# Fitting a nanobody to an SCP2 domain-containing protein

How does a binder cover exposed hydrophobic side chains while satisfying the charges and backbone groups beside them? That is the problem posed by this site on an SCP2 domain-containing protein from Nocardiopsaceae, where helices display phenylalanine, valine and leucine near arginines, an aspartate and a short loop.

Target sequence: MSSIDTCLAGIEKVNQRILAQPDEKRRKYIRERSLSVEVPDLETVFDMRLTLDGLVDITHRPADRPAPRAQVRITVASEDLVALAEDRLDAAKAVFGRRVRIDASVGDLLRVRKLL

Starting nanobody: EVQLVESGGGLVQPGGSLRLSCAASRFTFGIIFMYWVRQAPGKGLEWVSEINWNDGSTKYPDSVKGRFTISRDNAKNTLYLQMNSLRPEDTAVYYCAAIAVSGRDSNGERVKAYRGQGTLVTVSS

In silico complex, binder last:
Amino acid sequence: MSSIDTCLAGIEKVNQRILAQPDEKRRKYIRERSLSVEVPDLETVFDMRLTLDGLVDITHRPADRPAPRAQVRITVASEDLVALAEDRLDAAKAVFGRRVRIDASVGDLLRVRKLL
Amino acid sequence: EVQLVESGGGLVQPGGSLRLSCAASRFTFGIIFMYWVRQAPGKGLEWVSEINWNDGSTKYPDSVKGRFTISRDNAKNTLYLQMNSLRPEDTAVYYCAAIAVSGRDSNGERVKAYRGQGTLVTVSS
Repeated sequence: MSSIDTCLAGIEKVNQRILAQPDEKRRKYIRERSLSVEVPDLETVFDMRLTLDGLVDITHRPADRPAPRAQVRITVASEDLVALAEDRLDAAKAVFGRRVRIDASVGDLLRVRKLL
Repeated sequence: EVQLVESGGGLVQPGGSLRLSCAASRFTFGIIFMYWVRQAPGKGLEWVSEINWNDGSTKYPDSVKGRFTISRDNAKNTLYLQMNSLRPEDTAVYYCAAIAVSGRDSNGERVKAYRGQGTLVTVSS
């Protein structure tokens, strides 16, 4: 089990990978989206927005607090979140091994694959 | 629902080659990505190739790059994995997997993951 702070550090690592992409690539593939990362073992949801300036407005809340449904929704245990962020866990392995659930639109999936 | 059926597994000597097939059928909507993933005895799943079903672009992990080739035949709706220079550590159950459209909501078309039943590849003297 990883802490909320360790999960936030993982999310910031992902943010740095997004920001490392060239401006023209980000403009081509980023659409403004609300995101939620639900972490059941912490009973916590991290909310944020994907923008041309990366992941912004990163906050967290108890999982039992109602919130508007994000456009991109991810469910993952705290240790798997950190492993994915640190490139120690392959995303396809996580999805097909049922370690992460991703609920996203077709267009968003394709754009994120192209960006990263 | 998408139905995925793998075939072509078997016993092969180190250094040999093998070609796996995956027949994809019964998709209600479009396939987005196809994958080959594998599970060695006593280990977790490992992806070994990906193809974007729309534009045909491919990705491989370093462990198989240069030895494995994913391809498709759109006319037959079939996915292939050509495996060359096989090694004992390539011994695994190989699964065909897909990310495909499963439905639509207020955020647009949504995706779902599918996996077939697998085909066994044994690389041994």

All structures and outcomes here are computed from models of the interface, not measured. Numbering is sequential along each chain rather than by an antibody scheme, and residues belong to the binder unless marked as the target's.

At the start, Y35, L45, A97, I99 and A113 surround target F96. E50 pairs with target R113, and R110 with target D103. Each round makes swaps in the template, the best design so far, and is judged against it.

## Round 1: I99F

What happens when a CDR3 isoleucine becomes phenylalanine?

Result: The design ranks far higher and becomes the template. I99 rests against target F96, whereas F99 also reaches target V95 and L109. The larger ring probably fills this hydrophobic patch better, outweighing the lost packing of W47 against target A92 and of R110 against target D103.

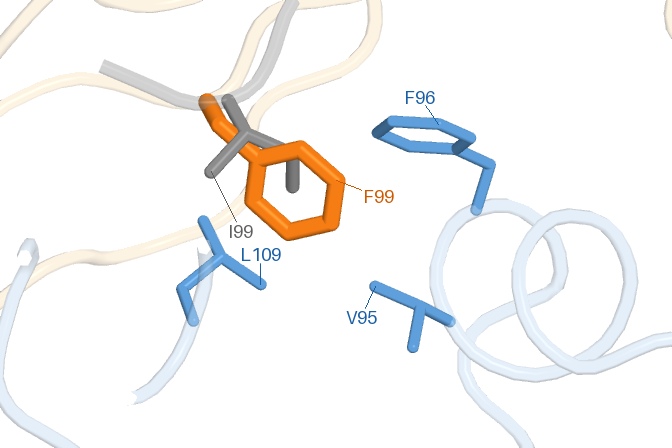
I99F beside target V95, F96 and L109, with the old side chain gray, the new one orange and target residues blue. These views use one predicted model apiece and draw its polar contacts as dashes; the text follows the consensus of the predictions, so the two can differ.

## Round 2: A98K and D105P

How does CDR3 respond to a lysine and a proline?

Result: Computed binding goes down sharply. A98 and D105 only graze target F96 and R73, respectively, and the variant cannot be placed reliably. A long charged side chain or a constrained backbone could distort the loop, but neither is tested alone.

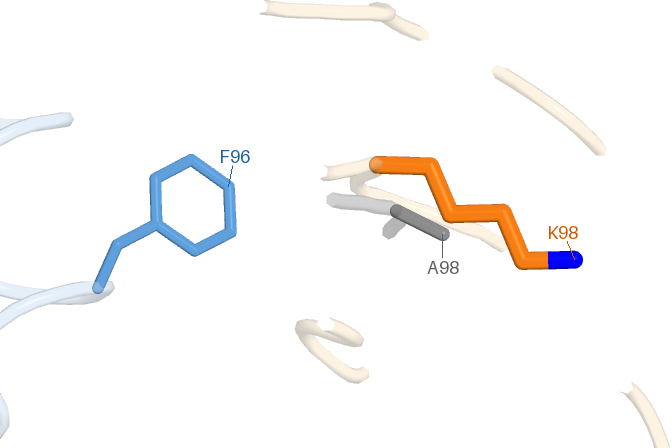
A98K beside target F96.

## Round 3: V111I

What does one more carbon at this CDR3 position do?

Result: The swap is predicted to be tolerated, with about the same rank, and the template keeps valine. Both residues form a backbone hydrogen bond with target A104 and touch target L109. Isoleucine also reaches target V106, to no evident benefit.

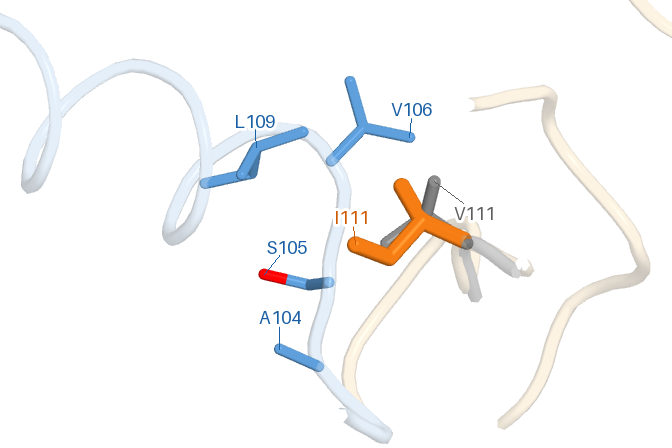
V111I with target A104, S105, V106 and L109.

## Round 4: E50D and E109Q

What follows from shortening a CDR2 acid and neutralizing one in CDR3?

Result: The pair ranks far lower. D50 retains the salt bridge to target R113, and Q109 the backbone hydrogen bond to target V106. However, Y35 loses its hydrogen bond to target R113, while F99 and A113 leave target F96. New contacts, including V37 with target F96, suggest a shifted fit.

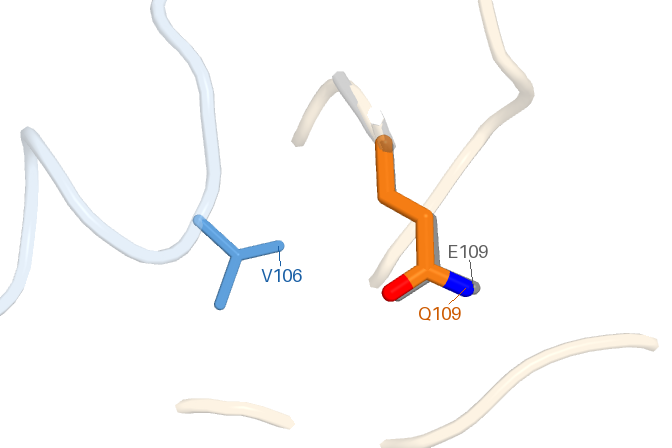
E109Q beside target V106.

## Round 5: Y35Q and R110Y

How do glutamine in CDR1 and tyrosine in CDR3 fare together?

Result: They are predicted to be severely damaging. In the template, Y35 touches target F96 and hydrogen-bonds to target R113, while R110 pairs with target D103 and bonds to the backbone of target Q71 and D103. No dependable complex emerges, so disruption of these contacts is only a likely explanation.

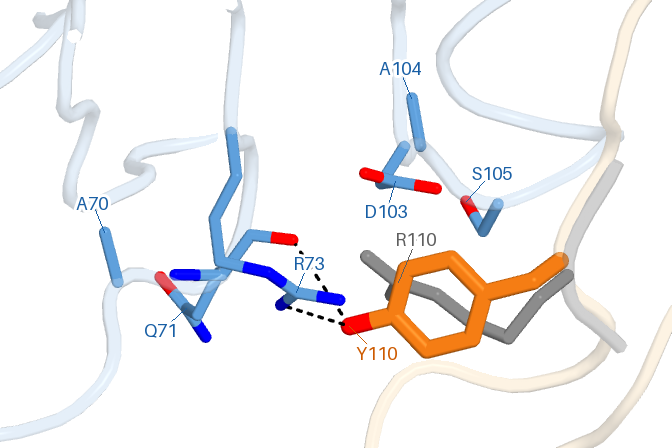
R110Y near target Q71, R73, D103 and A104.

## Round 6: A97W and E109I

What if CDR3 gains a tryptophan and an isoleucine?

Result: Computed binding drops steeply. The small A97 sits against target F96, and E109 bonds to target V106 through its backbone. Tryptophan may crowd the target's ring, but the variant's placement is uncertain and either swap could be responsible.

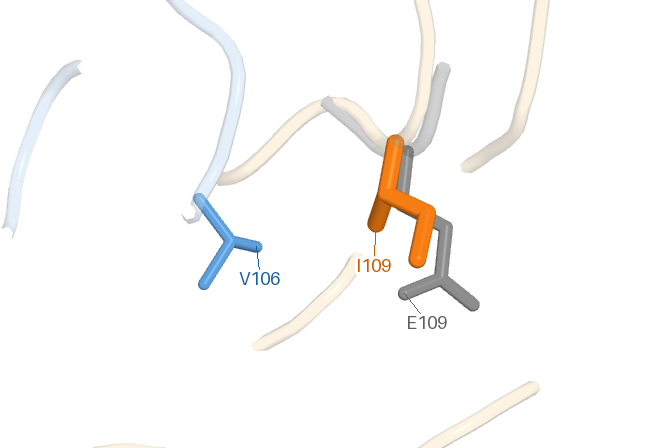
E109I beside target V106.

## Round 7: E50Y and R110K

What comes of an aromatic ring in CDR2 and a different cation in CDR3?

Result: This design ranks far below the template. Tyrosine cannot reproduce the salt bridge from E50 to target R113, and lysine lacks the branched hydrogen-bonding group that R110 offers target Q71 and D103. Either loss may matter, though there is no trustworthy pose to inspect.

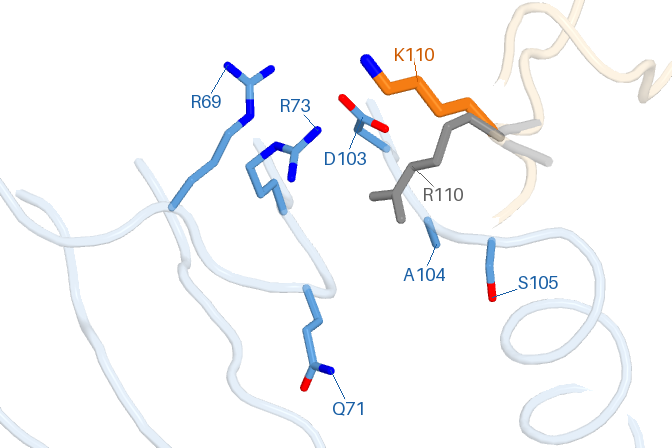
R110K, laid onto the earlier design's pose, near target Q71, R73 and D103.

## Round 8: R110F

How does phenylalanine compare with this CDR3 arginine?

Result: The swap is predicted to be highly damaging. F110 still touches target A104 but gives up the salt bridge to target D103, the hydrogen bonds to the target backbone and the contact with target S105. Because this swap stands alone, it suggests that arginine's polar network is important.

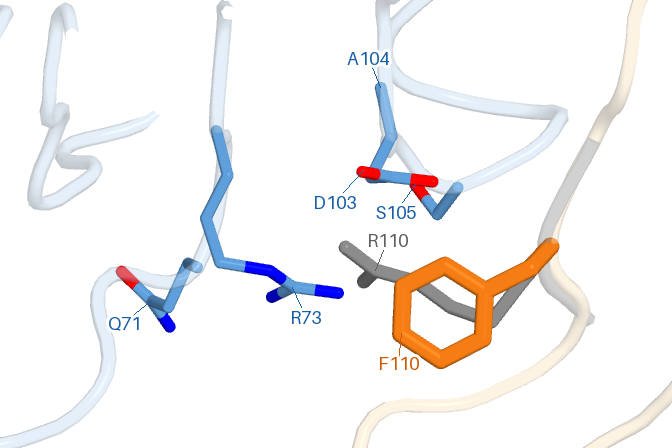
R110F with target Q71, R73, D103, A104 and S105.

## Round 9: E50D

What does shortening the CDR2 acid do by itself?

Result: Computed binding falls a long way. The salt bridge to target R113 survives, but as in round 4, Y35 loses its bond to that arginine, and F99 and A113 part from target F96. New contacts by I32, Y35 and V37 do not compensate. The shorter acid plausibly keeps its partner only by shifting the interface, and E109Q is not needed for a large drop.

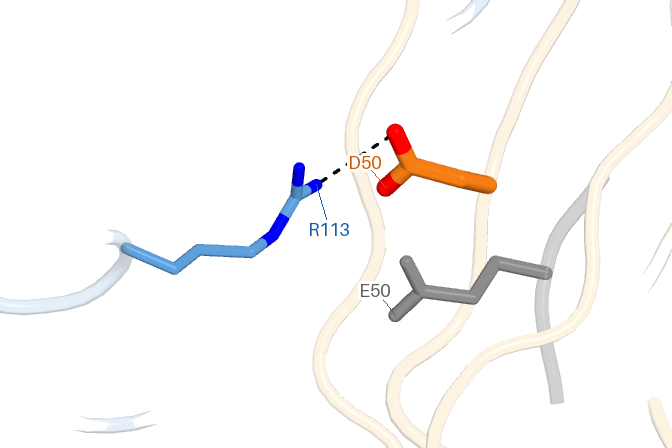
E50D beside target R113.

## Round 10: N107H and R110Y

What is the effect of two polar rings in CDR3?

Result: The variant ranks much lower. H107 adds a hydrogen bond to target Q71, and Y110 keeps one to that residue's backbone. Yet the salt bridge and hydrogen bond to target D103 disappear, as does the contact of L45 with target F96. Round 8 makes the missing arginine the likelier cause.

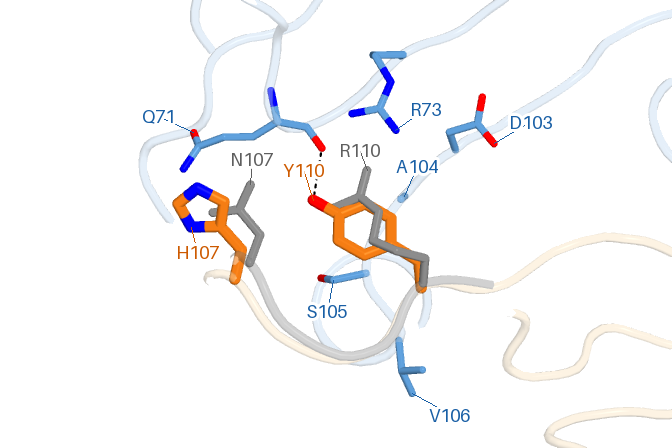
R110Y and N107H near target Q71, R73, D103 and S105.

## Round 11: I32P and V111L

How does the design take proline in CDR1 with leucine in CDR3?

Result: Computed binding goes down heavily. In the template, I32 meets target V106 and V111 meets target L109. Proline might bend CDR1, or leucine's different branching might fit poorly, but the modelled complex is too uncertain to say.

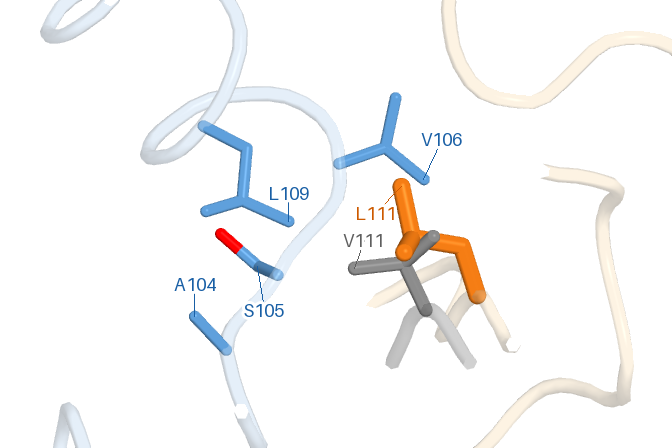
V111L with target A104, S105, V106 and L109.

## Round 12: I32T and Y114Q

What if a position in CDR1 and one in CDR3 become smaller and more polar?

Result: The combination is predicted to be very damaging. T32 still contacts target V106, and Q114 brushes target F96 just as tyrosine does. These contacts do not explain the loss.

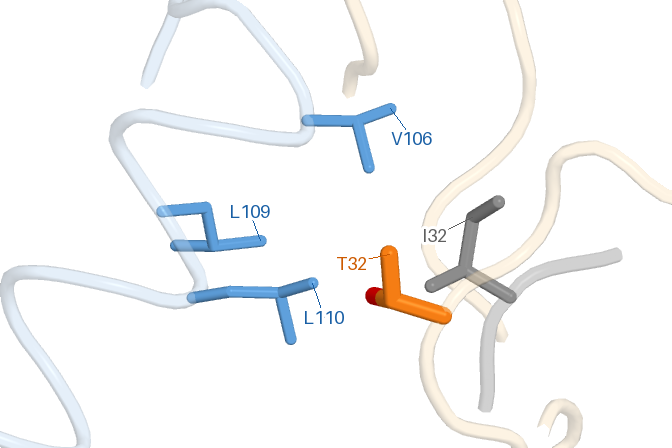
I32T near target V106, L109 and L110.

## Round 13: I32L and R110Y

Where does leucine in CDR1 with tyrosine in CDR3 rank?

Result: It ranks far lower. L32 preserves the contact with target V106. Y110 lies against target D103 and A104 without arginine's salt bridge or hydrogen bonds, again suggesting that packing cannot replace them, although I32L may contribute.

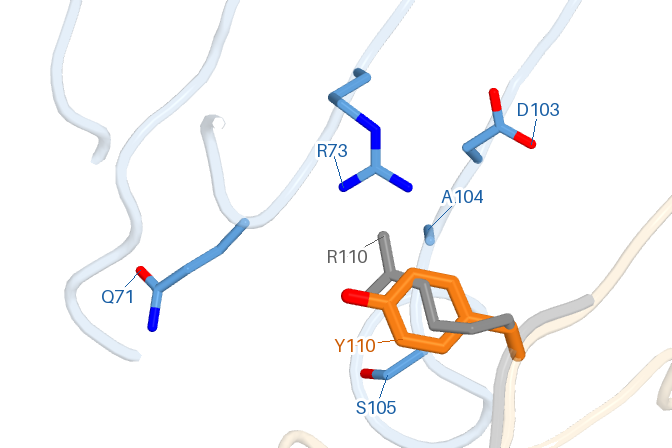
R110Y with target Q71, R73, D103, A104 and S105.

## Round 14: I32F

What does an aromatic side chain do at this CDR1 position?

Result: Computed binding goes down. Phenylalanine touches target V106, as isoleucine does, so the contacts give no clear reason. The ring may suit the space less well.

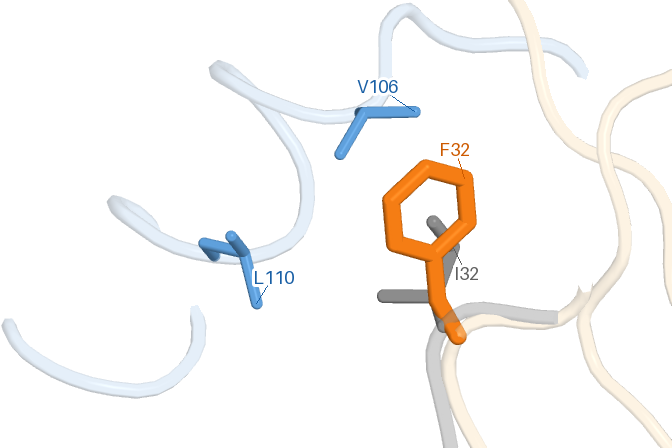
I32F near target V106 and L110.

## Round 15: N54K

How does an added positive charge in CDR2 affect the design?

Result: Its rank is essentially unchanged, and the swap is not kept. Neither side chain makes lasting contact with the target, which probably explains the indifference.

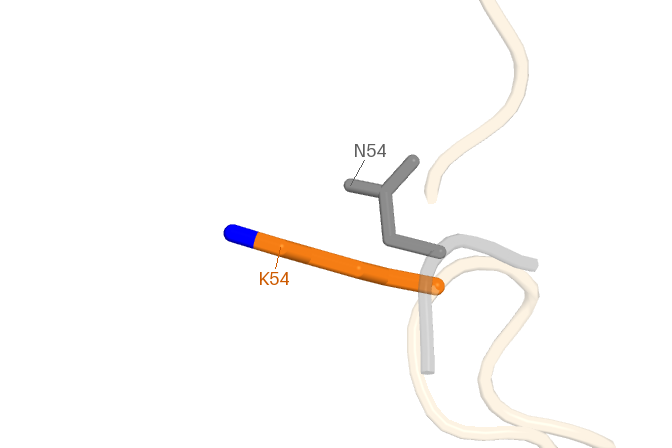
N54K, with no target residue near enough to draw.

## Round 16: G30R and N107D

What happens with a new arginine in CDR1 and a new aspartate in CDR3?

Result: The pair is predicted to be advantageous, and both swaps enter the template. G30 has no stable contact, while R30 skims target V106. D107 keeps asparagine's packing against target Q71 and adds a hydrogen bond, for which its carboxylate is a good acceptor. That bond may help, but neither swap is isolated, and H107 also bonds there in a design that ranks much lower.

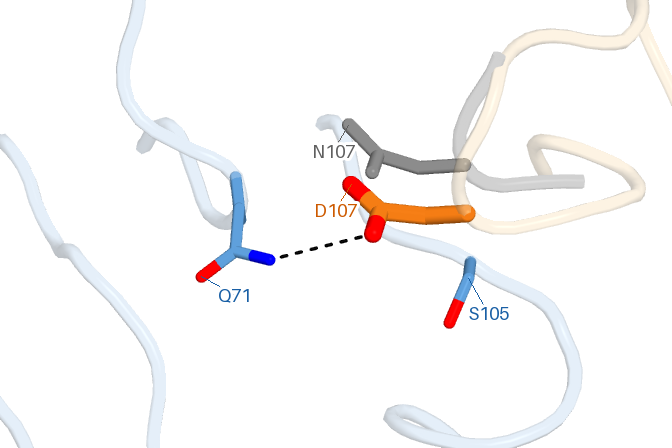
N107D beside target Q71 and S105.

## Round 17: R110S and V111S

What do neighboring serines do in CDR3?

Result: The design ranks far below the new template. S110 loses arginine's bonds to target Q71 and D103 and makes only glancing contacts. S111 keeps the backbone bond to target A104 and adds another hydrogen bond there, but leaves target L109. Those losses apparently outweigh the gains, which include E109 settling against target V106.

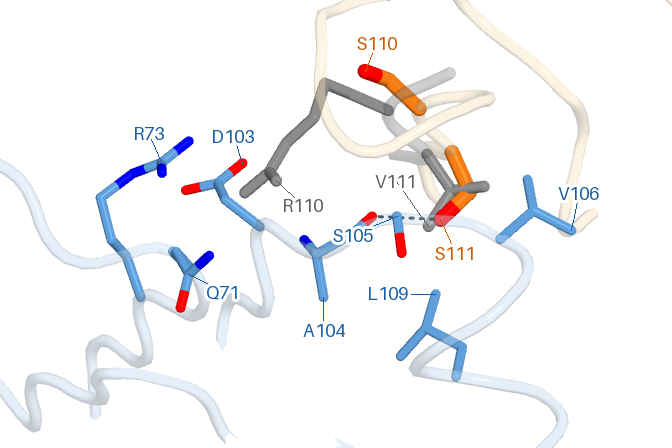
V111S and R110S near target Q71, D103, A104 and L109.

## Round 18: A98F

What follows when this CDR3 alanine grows into phenylalanine?

Result: Computed binding declines. Both residues make only marginal contact with target F96, so the added bulk finds no new partner. It may disturb the loop, though the contacts do not show this.

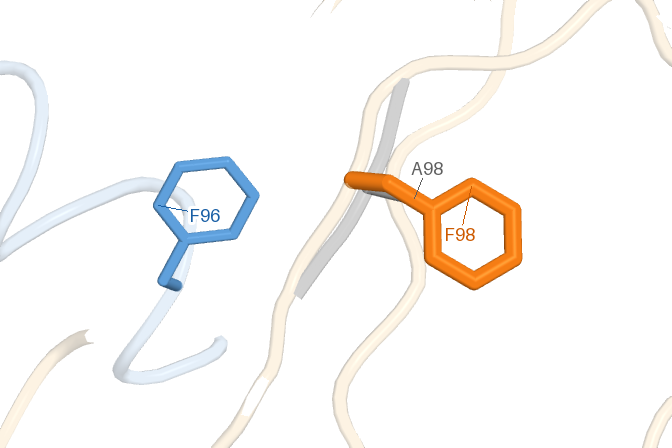
A98F beside target F96.

## The resulting design

The best design carries I99F, G30R and N107D. It ranks far higher than the start, and its interface is predicted with moderate confidence.

Final sequence: EVQLVESGGGLVQPGGSLRLSCAASRFTFRIIFMYWVRQAPGKGLEWVSEINWNDGSTKYPDSVKGRFTISRDNAKNTLYLQMNSLRPEDTAVYYCAAFAVSGRDSDGERVKAYRGQGTLVTVSS

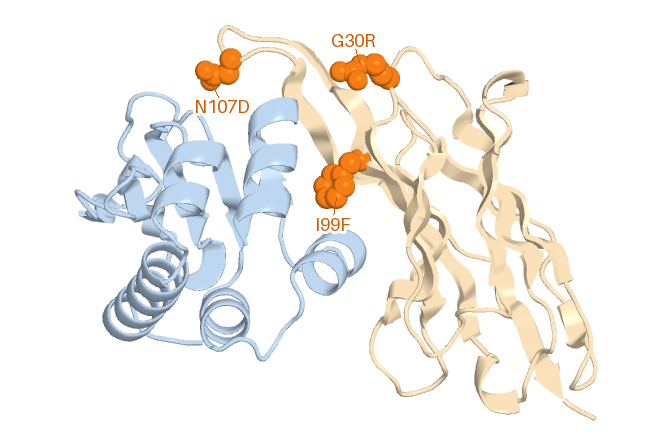
The final complex, with the target pale blue, the binder pale orange and side chains that differ from the start as orange spheres.

## What this target wants from a binder

The predictions favor a hydrophobic enclosure for target F96, built from Y35, L45, A97, F99 and A113. Phenylalanine at binder position 99, which also reaches target V95 and L109, gives the clearest gain.

Beside this patch, they favor charged side chains of a particular reach and shape. Glutamate at binder position 50 pairs with target R113 while Y35 bonds to the same residue, and even aspartate ranks far lower. Arginine at binder position 110 engages target D103 and the nearby backbone. Every design lacking it ranks far lower, although only R110F tests this alone. E109 and V111 supply backbone hydrogen bonds, with valine or isoleucine serving about equally at 111. R30 and D107 are favored as a pair.

The predictions argue against altering E50 or R110 and against phenylalanine at binder positions 32 and 98. Loop prolines and tryptophan at 97 are also suspect, though that evidence comes only from paired swaps.